# Reading a minibinder's interface with a peptidase M17 domain

The starting design is a 73-residue minibinder that lays its second strand along a strand of the target and rests its first helix on the adjoining surface. The target is a peptidase M17 leucyl aminopeptidase N-terminal domain-containing protein from Desulfuromonadales, and the sequence shown may be just one domain of it.

Target: MSQVRLLDLPADRMDGEVVAALFFQDERPLQGPAALLDWRLGDPLTRALVGGGSRGRAGEHLLVGNNGKLNSDWALFVGGGSWHGLGPETYRSLVDHVLQVCRNAGFRRIALCLAPLAGMRPADLEAMVNQSLQQLDFPGCECLLSLETI

Starting design: SVNIEIRIERDYSSLPKEEAIEKISELVRKAMRAFEENKEKYAGEPGIEVSLVILWSVDSKGRAKIDIVLKPQ

Backbone model:
């Protein structure tokens, strides 16, 4: 049975095989957990954005191996498209996608860092992630959820 | 200090979506394994650190780009 646990920790203190965060086309500079992880890792995401290798579009991914800078073994950055105008259905699809990418990469203990949309409560996000894990048939996954924006 | 960069482009537009995803995922897992093996090989040696960055994207037509960068640091 998959387990989701909400933790009050910043992204760089989350302890997973991977810590995952979204980044968006219209957030410049980077903000939230993606910015914190990127800063701790020496700006690999910022370099990709400046160099044109990524723009934050849906379907873009950056996976970075940790060298003692984070409590997680890997950091995953997933492009979310446009933050402005992001609705609940597309948000749910992004969460599903992040978890799919983690499963396909072989991760079983996942730290997921989310910034809620307006009106979403922490319990709504826990339920959404739990439902996604069930739909993906991702048994035995341990998901640690962080809602810290910094 | 010289980065090692591997760029891979694949056109999976003629494949079922699930097969394309698995091919991409296998490349990602292979890069992850290669990194972990190198990290262990040089564990404890002063002045040698390796970091891995894997950037990949898949467009709406099923074309994939994968960029694997190993940084000696």
């Amino acid at each position: 049975m998959s387990q989701v646990r909400l933790l009050d920790l910043p992204a760089d203190r989350m302890d997973g095989e991977v810590v995952a965060a979204l980044f968006f086309q219209d957030e410049r500079p980077l903000q939230g957990p993606a910015a914190l992880l990127d800063w701790r890792l020496g700006d690999p995401l910022t370099r990709a954005l400046v160099g044109g290798g990524s723009r934050g579009r849906a379907g873009e991914h950056l996976l970075v191996g940790n060298n003692g800078k984070l409590n997680s073994d890997w950091a995953l950055f997933v492009g979310g498209g446009s933050w402005h105008g992001l609705g609940p259905e597309t948000y749910r699809s992004l969460v599903d996608h992040v978890l799919q990418v983690c499963r396909n990469a072989g991760f079983r203990r996942i730290a997921l860092c989310l910034a809620p949309l307006a009106g979403m409560r922490p319990a709504d996000l826990e339920a959404m992630v739990n439902q996604s894990l069930q739909q993906l048939d991702f048994p035995g996954c341990e998901c640690l959820l962080s809602l810290e924006t910094i | 200090s010289v980065n090692i960069e591997i760029r891979i482009e694949r056109d999976y537009s003629s494949l079922p979506k699930e097969e394309a995803i698995e091919k991409i995922s296998e490349l990602v897992r292979k890069a992850m394994r290669a990194f972990e093996e190198n990290k262990e090989k040089y564990a404890g040696e002063p002045g040698i650190e390796v970091s891995l960055v894997i950037l990949w994207s898949v467009d709406s037509k099923g074309r994939a780009k994968i960029d694997i960068v190993l940084k000696p640091q």

Binder residues Leu52, Ile54, Trp56 and Val58 form backbone hydrogen bonds with the target's Gly65, Leu63, His61 and Gly59, respectively. The helix faces the target's Leu63, Trp74, Asn104, Ala105 and Phe107.

All structures and effects here are computed, and none has been confirmed by experiment. Each mutant is made from and compared with the parent, the best design so far. Its edits carry forward only if it becomes the new parent.

## Around the target's Asn66 and Trp74

Q: Binder Lys39, on the helix, hydrogen-bonds to the backbone of target Asn66. What happens with glutamate in place of Lys39?

A: The edit is predicted to be damaging. Glu39 finds no lasting partner, and binder Val50 loses its backbone hydrogen bond to target Asn67. Glutamate cannot donate a hydrogen bond as lysine does, and it seems to offer nothing in exchange.

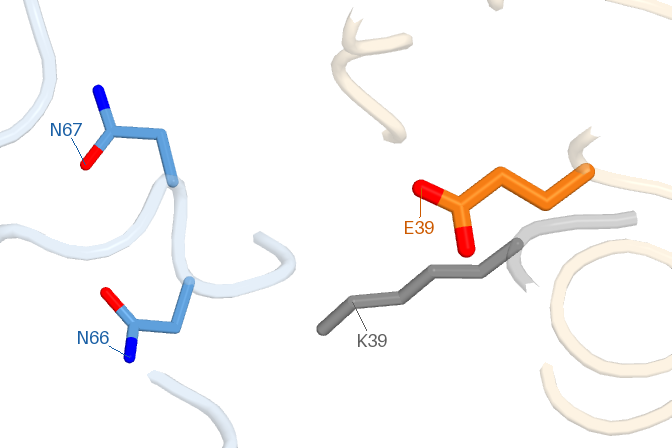
Glutamate in place of Lys39 near target Asn66 and Asn67, with the old side chain gray, the new one orange and target residues blue. Here and below, any dashes link polar atoms that lie close in one sampled model; some don't hold up in repeat predictions, and the text doesn't count them.

Q: Binder Gly47 sits in a loop with no stable target contact, while Leu52 pairs with target Gly65 and leans on Trp74. What about aspartate in place of both Gly47 and Leu52?

A: This mutant is predicted to bind much more weakly. Asp47 makes no lasting contact, and Asp52 keeps the backbone bond but leaves Trp74. A short, charged side chain is probably a poor cover for that aromatic ring, though the loop edit may also contribute.

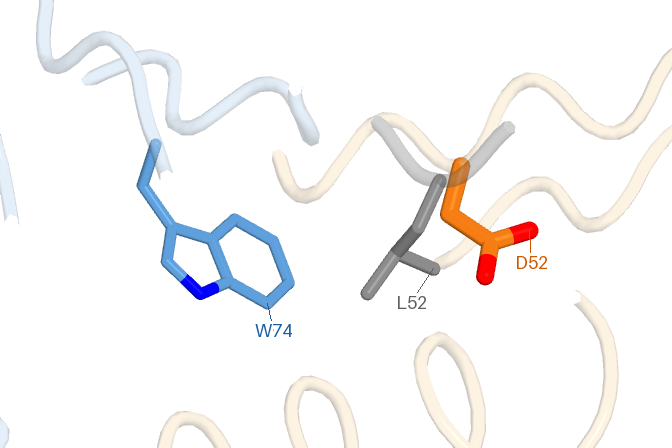
Aspartate in place of Leu52, with target Trp74.

Q: On the binder's helix, Ile21 grazes target Asn104, and Phe35 lies against Gly65 and Trp74. How does glutamate in place of both Ile21 and Phe35 fare?

A: The pair is predicted to destabilize the complex. Glu21 gains a hydrogen bond to target Gln100, and Glu35 retains Trp74 but not Gly65. Binder Val50 and Leu52 lose their contacts with target Asn67 and Trp74, respectively. A charge beside Trp74 may disturb the local packing, but neither edit is tested alone.

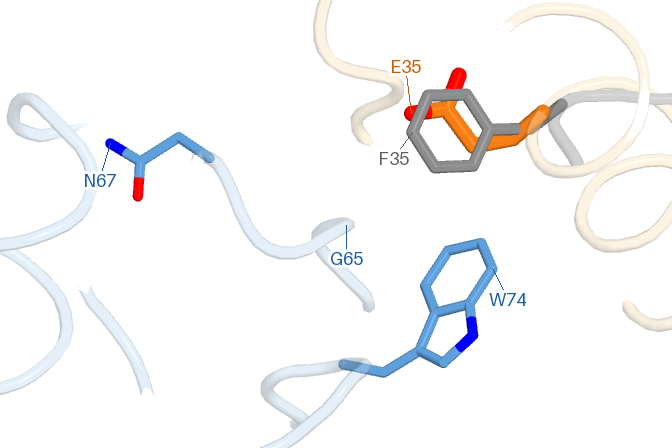
Glutamate in place of Phe35, with target Gly65, Asn67 and Trp74.

## Along the paired strand

Q: Binder Trp56 hydrogen-bonds to target His61 through both backbone and side chain, and nestles against His61, Leu63 and Val101. What does methionine in place of Trp56 do?

A: It is predicted to be severely damaging. The binder cannot be placed reliably, so its new contacts are unknown. Methionine is hydrophobic, but it lacks tryptophan's broad ring and hydrogen-bond donor, which this site likely needs.

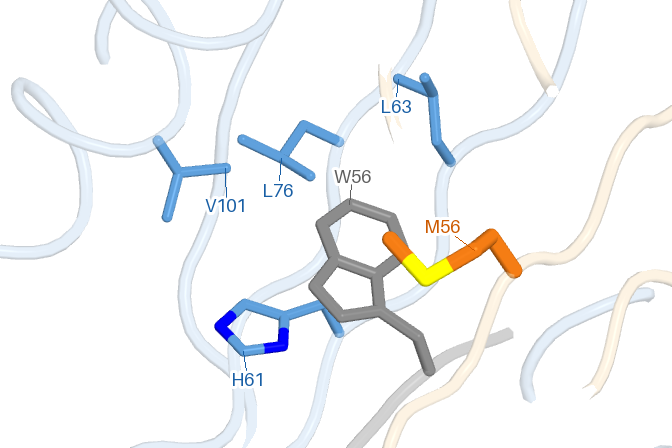
Methionine in place of Trp56, laid onto the parent's pose, with target His61, Leu63, Leu76 and Val101.

Q: Binder Lys39 bonds to the backbone of target Asn66, and Leu55 touches Gly53 and Leu62. What follows from tyrosine in place of Lys39 and isoleucine in place of Leu55?

A: Tighter binding is predicted, and this mutant becomes the parent. Tyr39 rests on target Asn67, and Ile55 keeps only Leu62. The Asn66 bond and binder Val50's bond to Asn67 both go, so neither appears essential. Tyrosine may compensate with its ring, and isoleucine's branched shape suits a strand, but the credit cannot be divided.

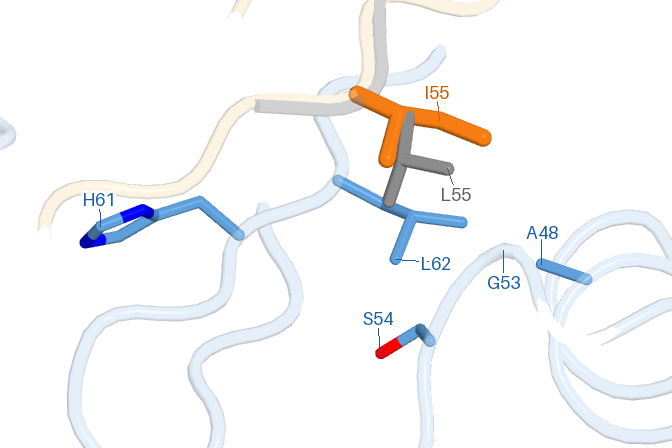
Isoleucine in place of Leu55, with target Ala48, Gly53, Ser54, His61 and Leu62.

Q: Binder Trp56 contacts target His61, Leu63 and Val101, while the terminal Gln73 brushes Leu41, Asn66 and Lys69. What about threonine in place of Trp56 and tyrosine in place of Gln73?

A: The mutant is predicted to destabilize the complex greatly. Thr56 still hydrogen-bonds to His61 but loses all the packing, and binder Ser57 leaves target Glu60. Tyr73 settles against Leu41 and Lys69. Given the methionine result, the missing tryptophan ring is the likelier cause.

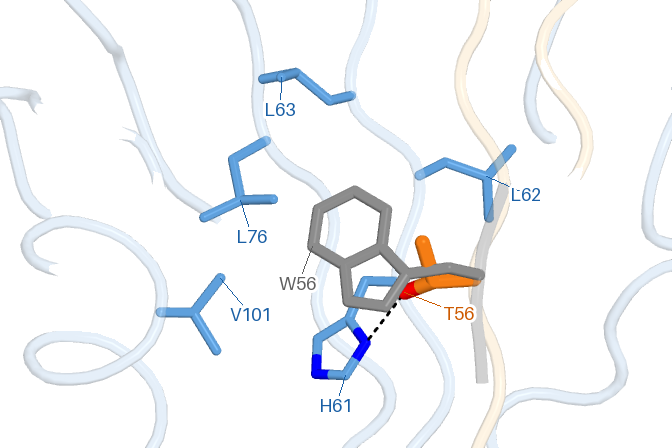
Threonine in place of Trp56, with target His61, Leu62, Leu63, Leu76 and Val101.

Q: Binder Ser51 lightly touches target Gly65 and Asn66, and Leu52 pairs with Gly65 and meets Trp74. What happens with threonine in place of Ser51 and tryptophan in place of Leu52?

A: Binding is predicted to be far weaker. Thr51 skims target Pro44, Arg47 and Val64, and Trp52 keeps leucine's contacts. Binder Tyr39 leaves target Asn67, and binder Lys71 moves away from target Arg47. These shifts hardly explain so large a loss. Tryptophan may be too bulky here, although threonine could share the blame.

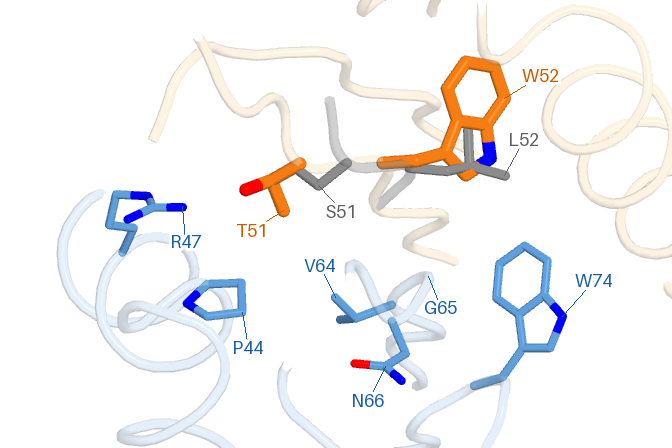
Tryptophan in place of Leu52 and threonine in place of Ser51, with target Pro44, Arg47, Val64, Gly65, Asn66 and Trp74.

## The flanks of the strand

Q: Lys71, on the binder's third strand, lies near target Arg47, which is also positively charged. What is the effect of asparagine in place of Lys71?

A: The mutant is predicted to bind more weakly. Asn71 has no persistent contact, so the like-charge pairing is gone. However, binder Phe35 loses target Gly65 and Trp74, and Tyr39 loses Asn67. A shift in the helix may outweigh any relief from repulsion.

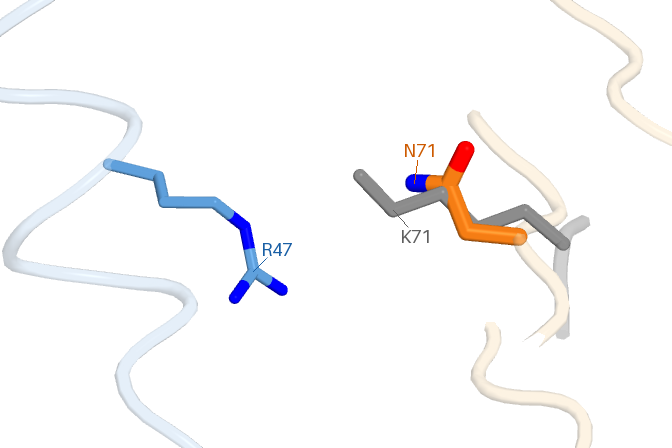
Asparagine in place of Lys71, with target Arg47.

Q: In this parent, binder Phe35 sits against target Gly65, Asn66 and Trp74. How does histidine in place of Phe35 compare?

A: The edit is predicted to be advantageous, and the mutant becomes the parent. His35 keeps only Trp74. Binder Ser25 and Tyr39 lose target Asn104 and Asn67, and binder Glu49 loses a salt bridge with target Lys69. The contacts do not explain the gain. Perhaps a smaller, polar ring suits this spot while still offering Trp74 the flat face that glutamate lacks.

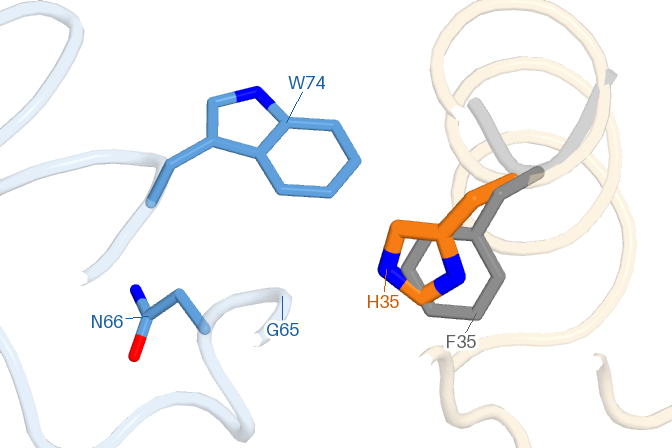
Histidine in place of Phe35, with target Gly65, Asn66 and Trp74.

Q: Binder Glu36 rests on target Trp74, and Ile55 on Leu62. What comes of aspartate in place of Glu36 and glutamine in place of Ile55?

A: Together they are predicted to be damaging. The shorter Asp36 scarcely reaches Trp74. Gln55 keeps Leu62 and adds a hydrogen bond to the backbone of target Gly53, while binder Val53 gains contact with Leu62. Lost reach at 36 or added polarity at 55 could be responsible.

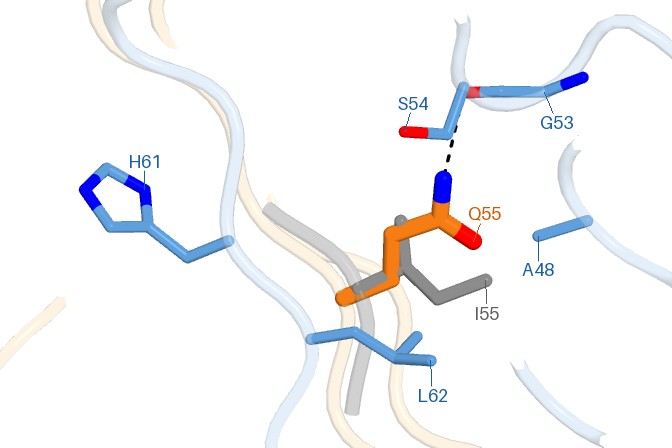
Glutamine in place of Ile55, with target Ala48, Gly53, Ser54, His61 and Leu62.

## Near the target's Gly59 and Glu60

Q: Binder Val58 ends the paired stretch with a backbone hydrogen bond to target Gly59. What does alanine in place of Val58 do?

A: It is predicted to destabilize the complex sharply. The backbone bond survives, binder Ser25 regains target Asn104, and Lys71 again approaches Arg47. The contacts offer little explanation. Valine's branched, hydrophobic side chain may hold this end of the strand in shape.

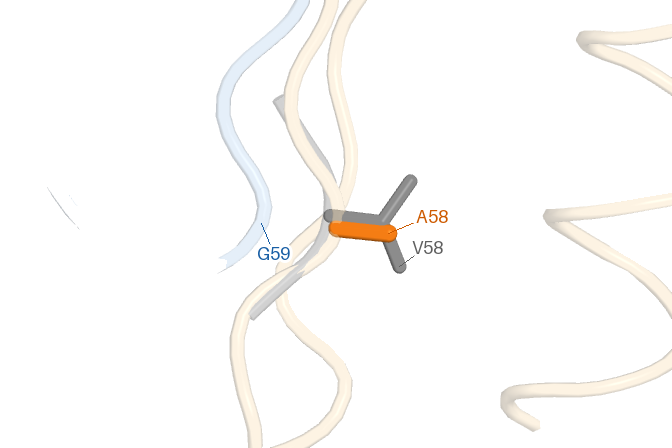
Alanine in place of Val58, with target Gly59.

Q: At the same binder position, paired with target Gly59, what about glutamate in place of Val58?

A: Much weaker binding is predicted here too. Glu58 keeps the backbone bond, and binder Ser25 returns to target Asn104. Since a small residue and a longer, charged one both lose, valine's shape and nonpolar character probably matter more than the contacts reveal.

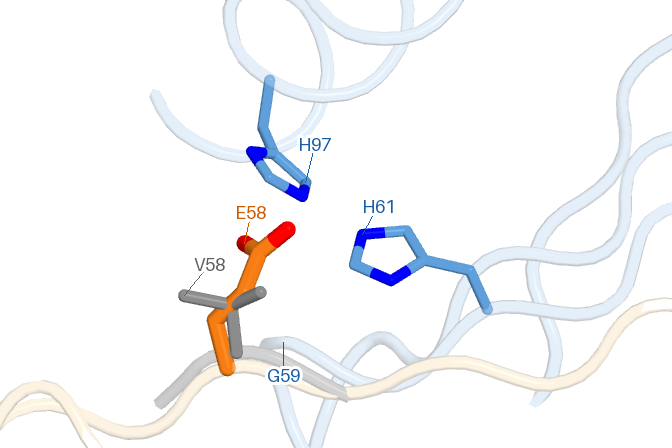
Glutamate in place of Val58, with target Gly59, His61 and His97.

Q: Binder Arg63, on the third strand, forms a salt bridge with target Glu60 in this parent. What happens with glutamine in place of Arg63?

A: The edit is predicted to be tolerated, with about the same result, so the parent stays. Gln63 has no regular target partner. The bridge probably adds little, as is common for charge pairs exposed to water.

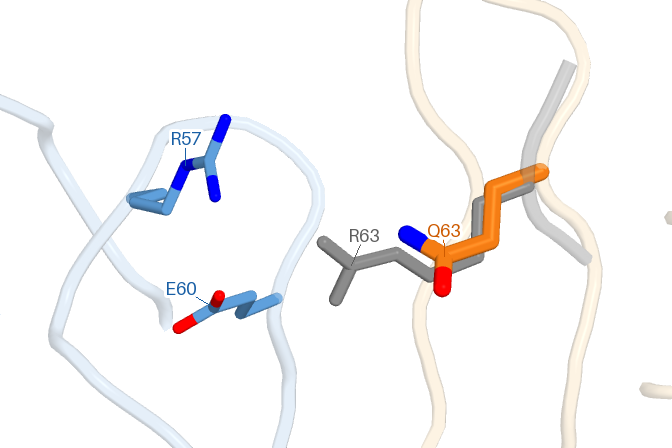
Glutamine in place of Arg63, with target Arg57 and Glu60.

Q: Binder His35 touches target Trp74, and Ser57 touches Glu60. How do phenylalanine in place of His35 and tyrosine in place of Ser57 fare?

A: This mutant is predicted to bind more weakly. Phe35 contacts both Gly65 and Trp74, and Tyr57 stays on Glu60. Undoing the histidine edit could account for the loss, leaving tyrosine's own effect uncertain.

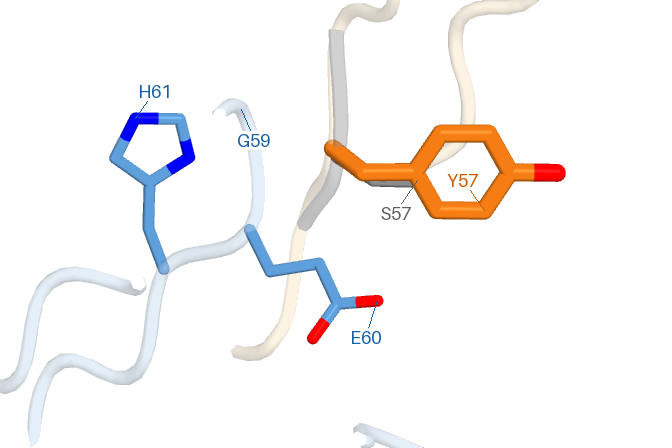
Tyrosine in place of Ser57, with target Gly59, Glu60 and His61.

Q: Returning to binder Arg63 and its salt bridge with target Glu60, what does threonine in place of Arg63 do?

A: Predicted binding is essentially unchanged, and the parent is kept. Thr63 makes no lasting contact, binder Ser57 leaves Glu60, and Ser25 picks up target Asn104. As with glutamine, the bridge appears dispensable.

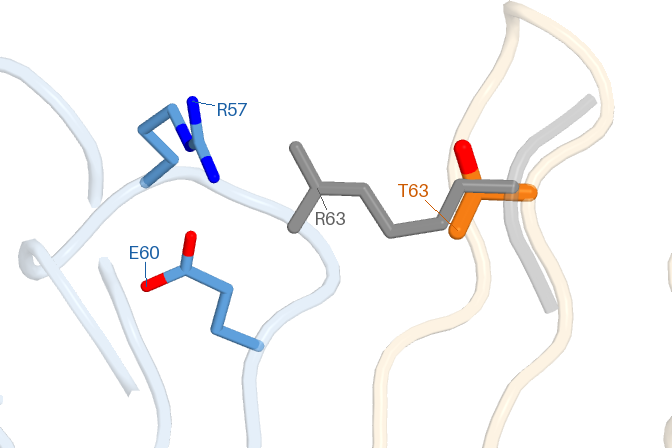
Threonine in place of Arg63, with target Arg57 and Glu60.

## The helix face and the strand's tip

Q: Binder Met32 reaches from the helix into a patch formed by target Leu63, Trp74 and Phe107. What about phenylalanine in place of Met32?

A: The edit is predicted to be highly damaging, and no trustworthy placement of the binder emerges. Flexible methionine can probably thread between these side chains where a rigid ring cannot.

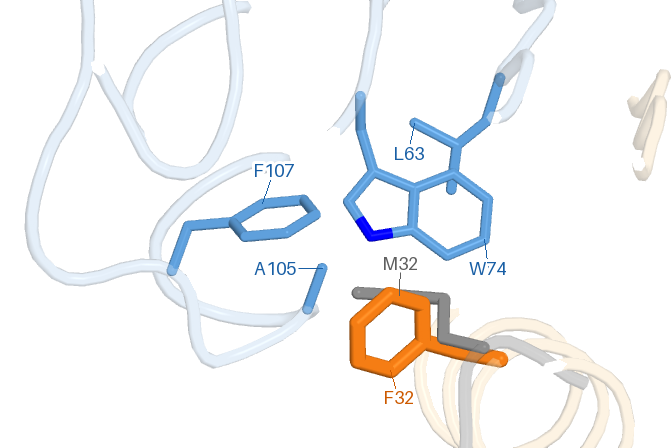
Phenylalanine in place of Met32, with target Leu63, Trp74, Ala105 and Phe107.

Q: Binder Glu36 lies against target Trp74, and Val58 pairs with Gly59. What results from phenylalanine in place of Glu36 and threonine in place of Val58?

A: The pair is predicted to destabilize the complex severely, leaving the binding geometry too uncertain to read. Threonine keeps valine's branching but adds polarity, and phenylalanine may crowd Trp74. Either could be the cause.

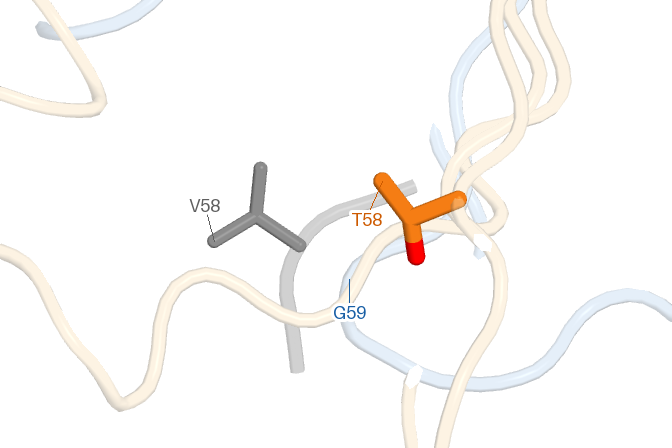
Threonine in place of Val58, laid onto the parent's pose, with target Gly59.

## What the target favors

The best design carries histidine in place of Phe35, tyrosine in place of Lys39 and isoleucine in place of Leu55. It is predicted to bind much more tightly than the starting design, and its interface is modelled with confidence.

Final design: SVNIEIRIERDYSSLPKEEAIEKISELVRKAMRAHEENYEKYAGEPGIEVSLVIIWSVDSKGRAKIDIVLKPQ

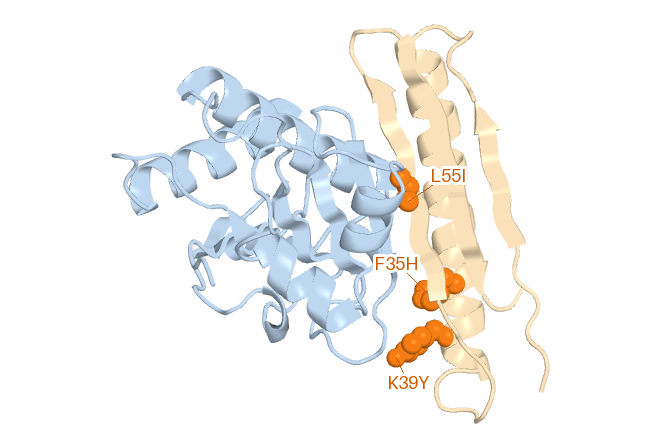
The whole final complex, with the target pale blue, the binder pale orange and side chains that differ from the start as orange spheres.

The predictions favor a binder strand paired with the target from Gly59 to Gly65. Along it, they favor tryptophan at binder position 56, against target His61, Leu63 and Val101, and valine at 58. Leucine appears to suit 52, beside target Trp74, though its replacements come only in paired edits. Binder Val53 and Ile54, never edited, supply hydrophobic contact with target Val64 and Leu63.

On the binder's helix, they favor flexible methionine at 32, histidine over phenylalanine at 35 and, less certainly, glutamate at 36, all touching target Trp74. Binder Arg29, also unedited, bonds to the backbone of target Asn104. Tyrosine at 39 and isoleucine at 55 are supported only as a pair, and Tyr39 makes no lasting contact in the final model. Binder position 63 accepts neutral polar residues.

The predictions argue against shrinking binder Trp56, replacing Val58, putting a rigid ring at 32, or using glutamate at 39 or asparagine at 71. Paired edits also cast doubt on acidic residues at 35 and 52. Overall, they favor well-fitted side chains around the paired strand over simply adding hydrogen bonds or contacts.